GTP cyclohydrolase 1 is the bacterial enzyme that begins folate synthesis. The site considered here combines helices, strands and loops, and the binder is a 65-residue minibinder that meets it with two helices. Every structure and binding effect described is a computational prediction, not a measurement.

Target sequence: MDLKDAYAAIIEGVGEDLNRPGLQDTPKRAAKAFEYLCHGYEQDLDTVVNGALFPSNSDEMVIVKDIELYSLCEHHLLPFIGKAHVAYIPTGHVLGLSKIARIVDMYARRLQIQENLTQQIAQTVLDVTGASGVGVIIEAKHMCMMMRGVEKQNSVMKSSAMLGSFRNNESTRLEFLSLVK

Starting binder: GSDDDSEEDKVIMIVYDYSMIMIQIMIAALKKDKSNPNNKERIKELKKYYKYFKKQLKRYQKKHQ

Backbone model:
Amino acid sequence: MDLKDAYAAIIEGVGEDLNRPGLQDTPKRAAKAFEYLCHGYEQDLDTVVNGALFPSNSDEMVIVKDIELYSLCEHHLLPFIGKAHVAYIPTGHVLGLSKIARIVDMYARRLQIQENLTQQIAQTVLDVTGASGVGVIIEAKHMCMMMRGVEKQNSVMKSSAMLGSFRNNESTRLEFLSLVK
Amino acid sequence: GSDDDSEEDKVIMIVYDYSMIMIQIMIAALKKDKSNPNNKERIKELKKYYKYFKKQLKRYQKKHQ
Repeated sequence: MDLKDAYAAIIEGVGEDLNRPGLQDTPKRAAKAFEYLCHGYEQDLDTVVNGALFPSNSDEMVIVKDIELYSLCEHHLLPFIGKAHVAYIPTGHVLGLSKIARIVDMYARRLQIQENLTQQIAQTVLDVTGASGVGVIIEAKHMCMMMRGVEKQNSVMKSSAMLGSFRNNESTRLEFLSLVK
Repeated sequence: GSDDDSEEDKVIMIVYDYSMIMIQIMIAALKKDKSNPNNKERIKELKKYYKYFKKQLKRYQKKHQ
């Protein structure tokens, strides 16, 4: 069963008429949106990174701030939308800046839990770069909190993952938090 | 730059369209469930979110005409 047929069944299941003009293209649009938001399952880390590790003598923190992300909550299949801030301390190599954003995108475009997404990005950046430490913060609004009738519209969920020197060294962690603000 | 902004706007439009579809499904389900007296208030709230997403989607569509 393709996703278009699944969404048609959901719409019929709630008692709607697929033949009414507002719903004729809805299964197709919903299926395409869901496939787009789940594209990360089809991506491969090695291809995303594509060998973009460059020698560098720098040992100062590298940060990519305000990386937009779009994901699906695995509990309700509803979107969450937010930003990731990713930092690491290099140990001989730096990752191409576009590749950090692409790593975020690859993990975000899946059925997800925000805390797990935060940890997955951090661990992958650590593994790919060999960094002495990695810090990741995600801030996101969850549609399920907005749409279920008991939620505040502007609620933002924040999550963090601090690995290596970001966990073990307070000065490094505070530097990261200061650069994010 | 500007190409990245255009691609992110396309993603935002996809997410808003999907959210509007999910709201319509939820409203239909609440209308079908007559056992819960709170459903009228929930439907009213969901319609507010639908209008918000629709307004934002139109803004992004105009930006890219």

Substitutions are always in the binder, and the residues they contact belong to the target. Each variant is built on the best design so far and compared with it.

Problem: In the binder's first helix, Asp17 forms a salt bridge with target Arg29, and Ile21 packs against Thr26, Arg29 and Ala30. In its second, Phe53 touches target Met143. What do D17Q, I21A and F53Y do?

Solution: They bring a large predicted loss, and the binder cannot be placed reliably. Removing a charge pair and shrinking a hydrophobic contact may both contribute.

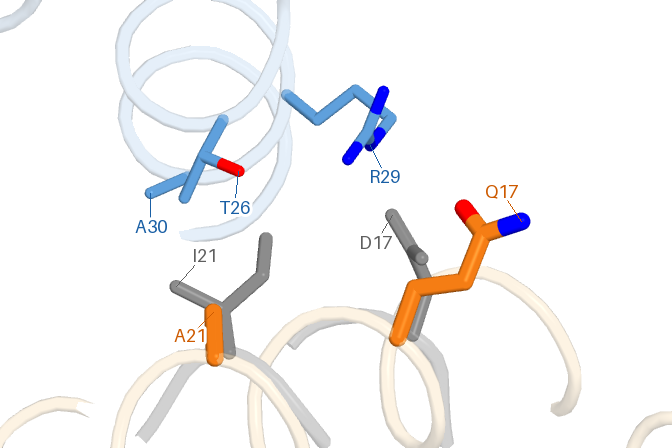
I21A and D17Q beside target Thr26, Arg29 and Ala30, with old side chains gray, new ones orange and target residues blue. Throughout, dashed lines are the polar contacts of just the one model drawn; the text follows the consensus of the predictions, so the two can differ.

Problem: Binder Val11 rests on target Tyr36 and Tyr70, and Ile12 on Tyr70. Binder Tyr49 hydrogen-bonds to the Met146 backbone and packs against Met146, Met147 and Gln153. How do V11E, I12M and Y49N fare?

Solution: Predicted binding is reduced. Glu11 adds a hydrogen bond to Tyr36 and Met12 reaches Ile81, but Glu11 also sits near the target's negative Asp105. Asn49 keeps the backbone bond and loses the packing. Charge repulsion and lost packing are both plausible causes.

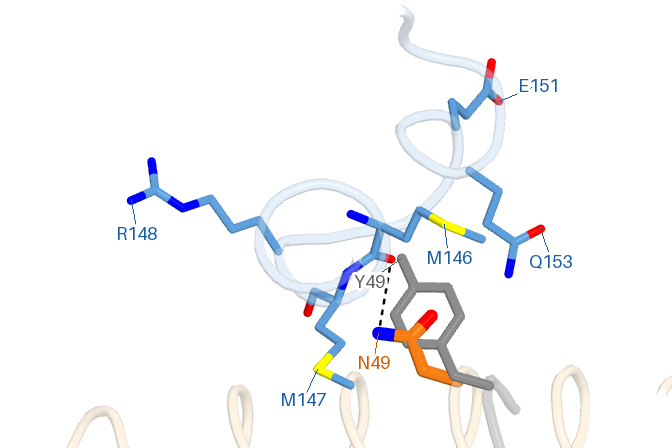
Y49N near target Met146, Met147 and Gln153.

Problem: Binder Ile12, Ala29 and Phe53 touch target Tyr70, Val14 and Met143, respectively. What follows from I12S, A29V and F53Y?

Solution: The variant underperforms in silico. All three keep their partners, and Ser12 adds a hydrogen bond to Tyr70. Elsewhere, binder Tyr18 loses its bond to the Leu77 backbone and Val15 leaves Pro79, suggesting a less favorable seating of the first helix.

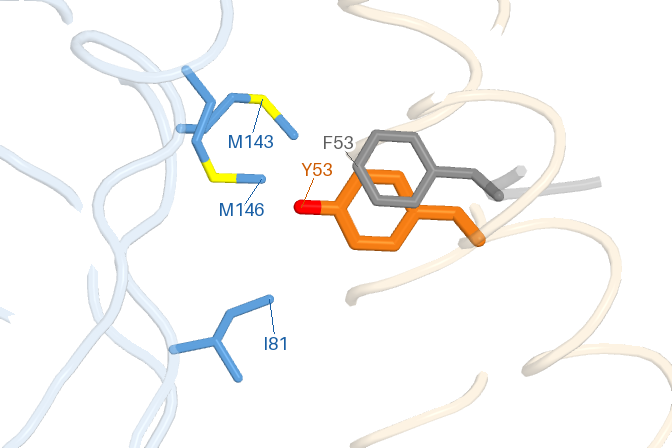
F53Y beside target Ile81, Met143 and Met146.

Problem: Binder Ile12 lies against target Tyr70, Ala28 against Val14, and Tyr49 against Met146, Met147 and Gln153. What happens with I12Y, A28Y and Y49L?

Solution: The result is a predicted loss, with no dependable model of the complex. The two new rings may crowd the interface, and leucine cannot make tyrosine's side-chain hydrogen bond, but the effects cannot be separated.

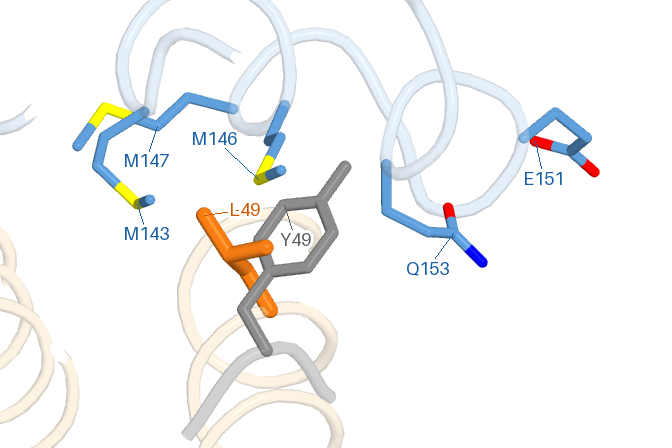
Y49L near target Met146, Met147 and Gln153.

Problem: Glu45, in the binder's second helix, has no consistent contact with the target. Does E45H matter?

Solution: Predicted binding is improved, and E45H is carried forward. His45 only grazes target Gly149 and Val150, so contacts explain little. Removing a negative charge near the loop that holds target Glu151 may help.

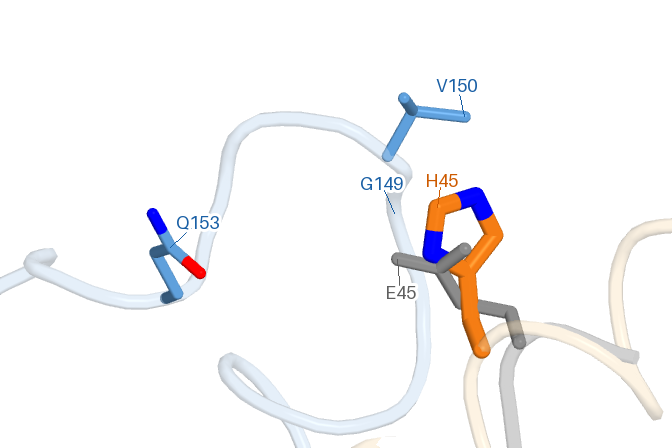
E45H beside target Gly149, Val150 and Gln153.

Problem: Binder Tyr18 packs among target Tyr7, Ala30, Ala33, Phe34 and Pro79, and hydrogen-bonds to Tyr7 and the Leu77 backbone. What is the effect of Y18F?

Solution: It gives a predicted loss. Phe18 retains most of the packing but loses Phe34 and both hydrogen bonds. Since only a hydroxyl is removed, that group probably anchors the ring in this largely hydrophobic pocket.

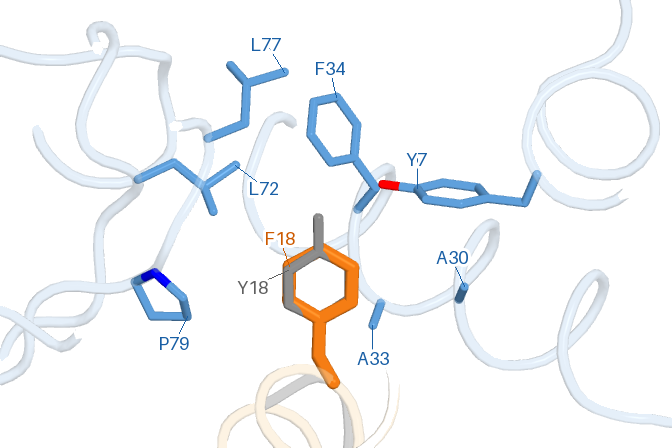
Y18F among target Tyr7, Ala30, Ala33, Phe34, Leu77 and Pro79.

Problem: Binder Tyr16 just brushes target Ile81. What does Y16A do?

Solution: Predicted binding is reduced. Ala16 makes no lasting contact, but losing so faint an interaction hardly explains the result. The ring may instead support the binder's own fold.

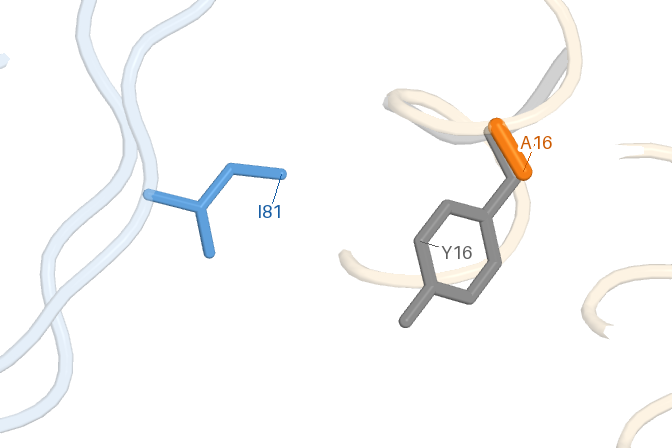
Y16A near target Ile81.

Problem: Binder Tyr49 packs on target Met146 and Met147 and bonds to the Met146 backbone. How does Y49M compare?

Solution: Predicted binding is essentially unchanged, and Tyr49 stays. Met49 lies against Met146 and Gln153 without the hydrogen bond, suggesting that a long hydrophobic side chain can suffice here.

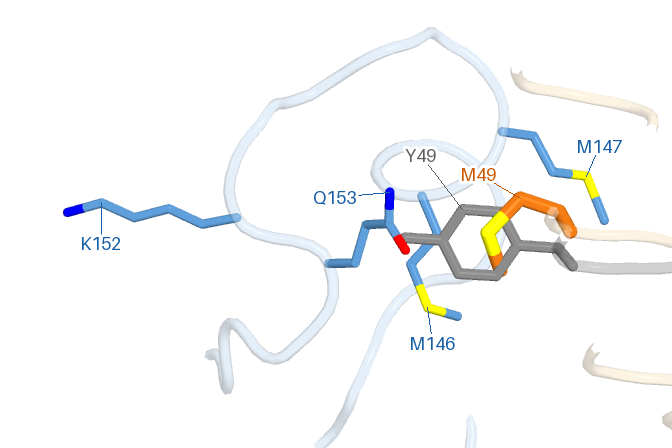
Y49M beside target Met146, Met147 and Gln153.

Problem: Binder Val11 touches target Tyr36 and Tyr70, Ile12 touches Tyr70, and Val15 touches Tyr70, Pro79 and Ile81. What comes of V11T, I12L and V15I?

Solution: The variant outperforms in silico, and all three substitutions are kept. Thr11 preserves valine's packing and hydrogen-bonds to Tyr36 without the charge that Glu11 brought. Leu12 adds Ile81, and Ile15 adds Leu37. A closer fit is the likely reason, though no one substitution can be credited.

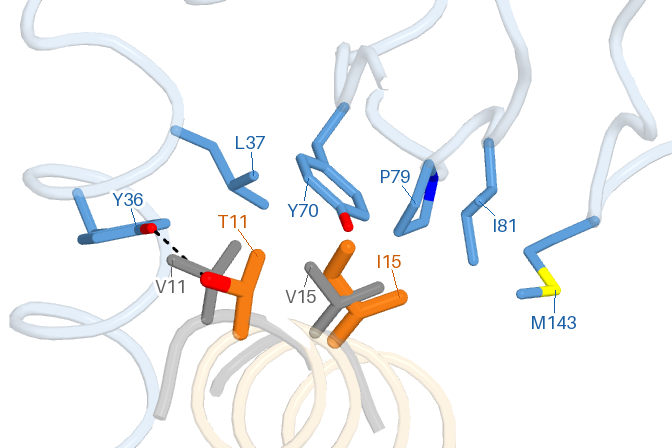
V15I and V11T against target Tyr36, Leu37, Tyr70, Pro79 and Ile81.

Problem: Binder Ile21 spans target Thr26, Arg29 and Ala30. What does I21V change?

Solution: This variant underperforms in silico. Val21, one carbon smaller, touches only Thr26. Isoleucine's reach appears to matter, which is also consistent with the large loss in the variant containing I21A.

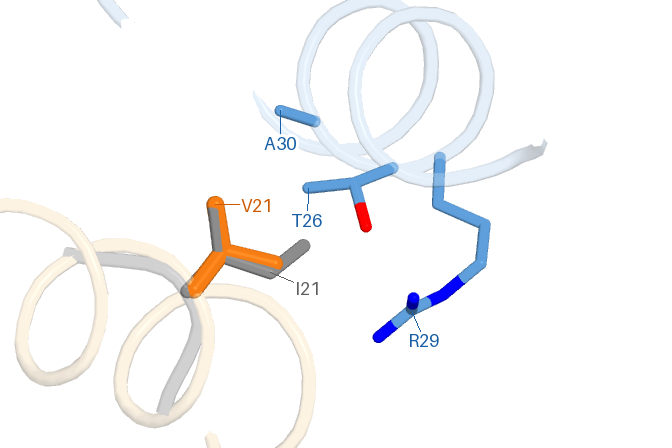
I21V beside target Thr26, Arg29 and Ala30.

Problem: Binder Ser19 lightly touches target Pro79, Met143 and Met147, while Ala29 meets Val14 and Leu46 meets Met147. How do S19R, A29V and L46Y fare?

Solution: Predicted binding is sharply reduced. Arg19 packs on Pro79, Ile81 and Met143, Val29 stays on Val14, and Tyr46 bonds to the Met147 backbone. Binder Lys32, however, loses its bond to the Gly13 backbone. Burying arginine's charge among hydrophobic residues may be costly, as may the added bulk.

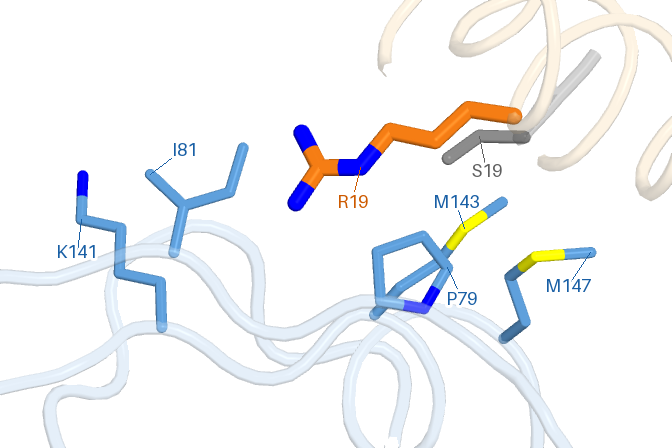
S19R near target Pro79, Ile81, Met143 and Met147.

Problem: Binder Met22 packs against target Tyr7 and Leu78. What happens with M22E?

Solution: Predicted binding stays about level, and Met22 is retained. Glu22 loses Tyr7 but still touches Leu78, perhaps through the hydrocarbon part of its side chain, with the charge left exposed.

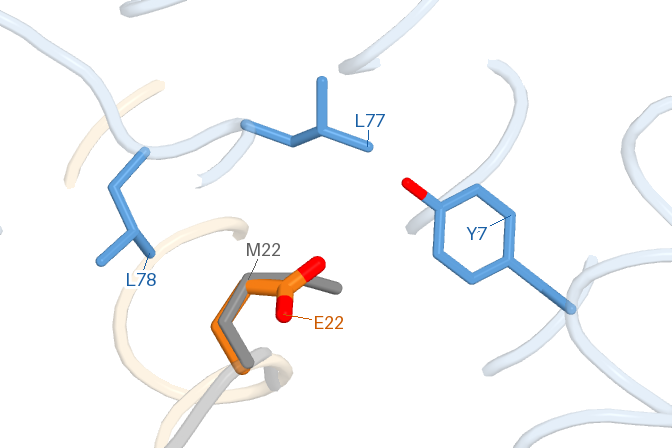
M22E beside target Tyr7, Leu77 and Leu78.

Problem: Binder Ile14 sits against target Ala33 and Tyr36. What is the effect of I14V?

Solution: There is no clear predicted change, so the substitution is not adopted here. Val14 keeps both partners and adds Leu37, while contacts elsewhere shift. Either branched side chain seems to fit.

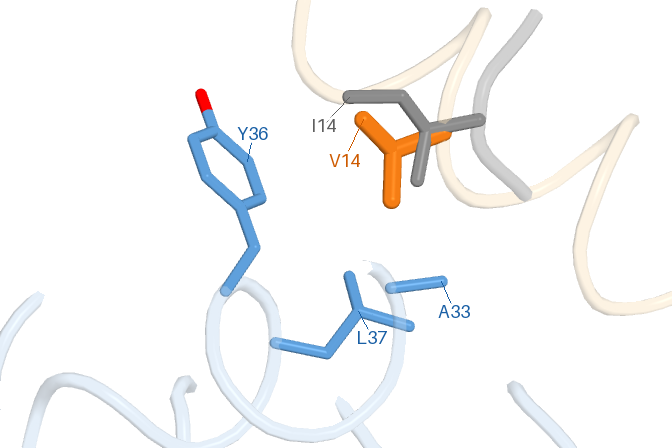
I14V against target Ala33, Tyr36 and Leu37.

Problem: Binder Leu12 touches target Tyr70 and Ile81, Ala29 touches Val14, and His45 now rests on Gly149. What follows from L12M, A29M and H45W?

Solution: Together they give a predicted loss. Both methionines keep the old partners, while Trp45 trades Gly149 for Gln153 and a bond to the Met146 backbone. These contacts leave the result unexplained, although the larger side chains may fit less comfortably.

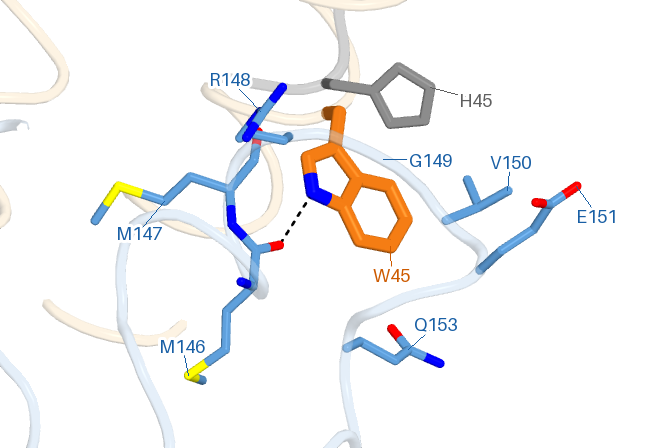
H45W near target Met146, Gly149 and Gln153.

Problem: Binder Ile14 packs on target Ala33 and Tyr36, Asp17 pairs with Arg29, and Tyr49 currently packs on Met146, Met147 and Gln153. What do I14V, D17E and Y49W do?

Solution: They deliver a predicted gain and are all carried forward. Val14 again reaches Leu37, the longer Glu17 adds packing to its salt bridge with Arg29, and Trp49 covers both methionines while bonding to the Met146 backbone. Binder Tyr18 loses its bond to Tyr7, so that bond appears dispensable. Because I14V alone was neutral, the gain probably involves D17E, Y49W or the combination.

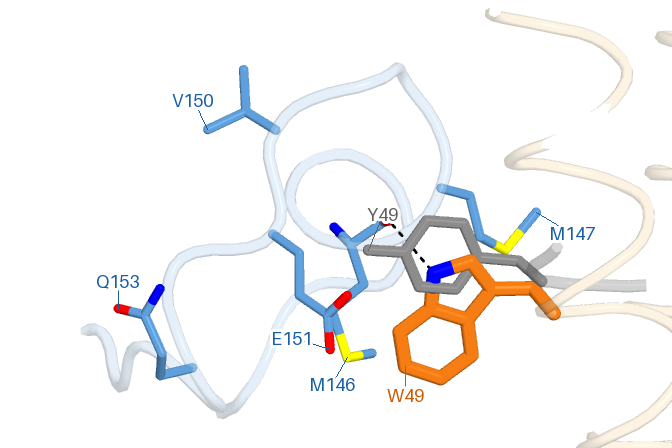
Y49W beside target Met146, Met147 and Gln153.

Problem: Binder Glu8 lies near the like-charged target Glu68, Ser19 skims Pro79 and Met143, and Ala29 packs on Val14. How do E8R, S19L and A29G compare?

Solution: Predicted binding is reduced, even though Arg8 forms a salt bridge with Glu68 and Leu19 packs on Pro79, Met143 and Met147. Gly29 nearly loses Val14, and binder Phe53 leaves Met143. Glycine may weaken the helix, or leucine may displace the neighboring ring.

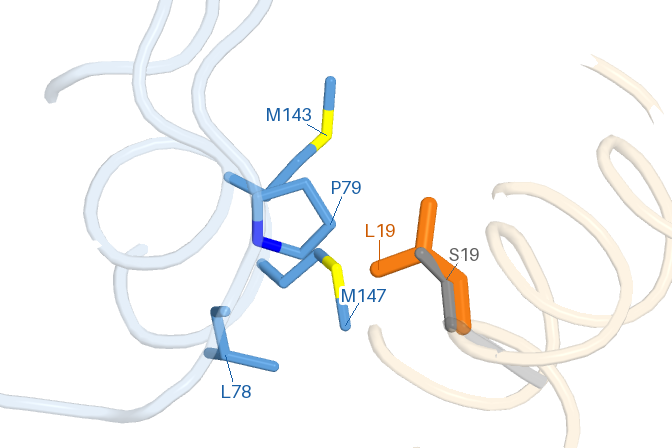
S19L among target Pro79, Met143 and Met147.

Problem: Binder Lys10 touches target Tyr36, and Glu17 pairs with Arg29. Binder Tyr18 packs among Ala33, Phe34, Leu37, Leu72 and Pro79 and bonds to the Leu77 backbone. What comes of K10R, E17F and Y18A?

Solution: The predicted loss is large, and the binding arrangement becomes uncertain. Emptying the tyrosine pocket and removing the salt bridge are the likeliest causes, though neither is tested alone.

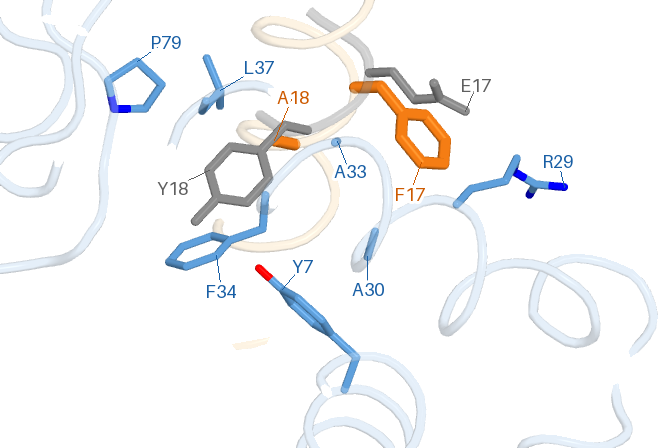
Y18A and E17F near target Arg29, Ala33, Phe34, Leu37 and Pro79.

The best design overall carries V11T, I12L, I14V, V15I, D17E, E45H and Y49W. Its predicted binding is far better than the starting binder's, and its interface is modelled with confidence.

Final binder: GSDDDSEEDKTLMVIYEYSMIMIQIMIAALKKDKSNPNNKERIKHLKKWYKYFKKQLKRYQKKHQ

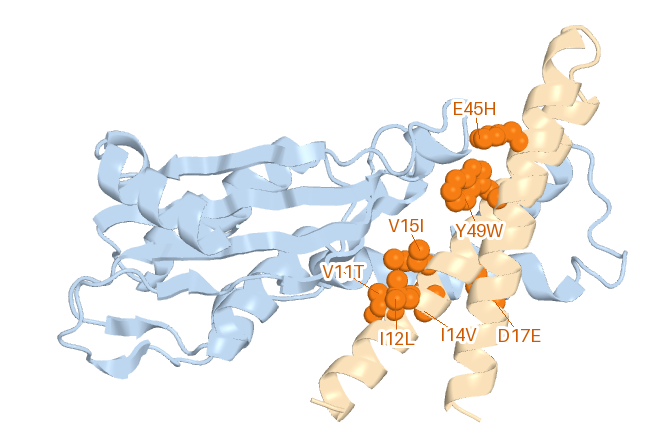
The final complex, with the target pale blue, the binder pale orange and side chains that differ from the start as orange spheres.

The predictions favor a first helix anchored by Tyr18, with its hydroxyl bonded to the target's Leu77 backbone, and by Ile21 reaching across target Thr26, Arg29 and Ala30. Binder Tyr16 is also worth keeping despite its faint contact. Substitutions tested in groups point to an acid at position 17 for target Arg29, a small neutral hydrogen-bonding residue at 11 for Tyr36, and aliphatic side chains at 12 and 15 for the surface around Tyr70. Position 14 accepts valine or isoleucine, and 22 tolerates glutamate.

On the second helix, the predictions favor histidine over glutamate at 45 and a large hydrophobic residue at 49 against target Met146 and Met147, with binder Leu46 and Phe53 covering the same methionine-rich patch. They argue against trimming Tyr18 or Ile21 and, less directly, against removing the charge at 17, placing an acid at 11, enlarging Ser19 or replacing Ala28 or Ala29. An extra hydrogen bond or salt bridge does not by itself ensure a predicted gain.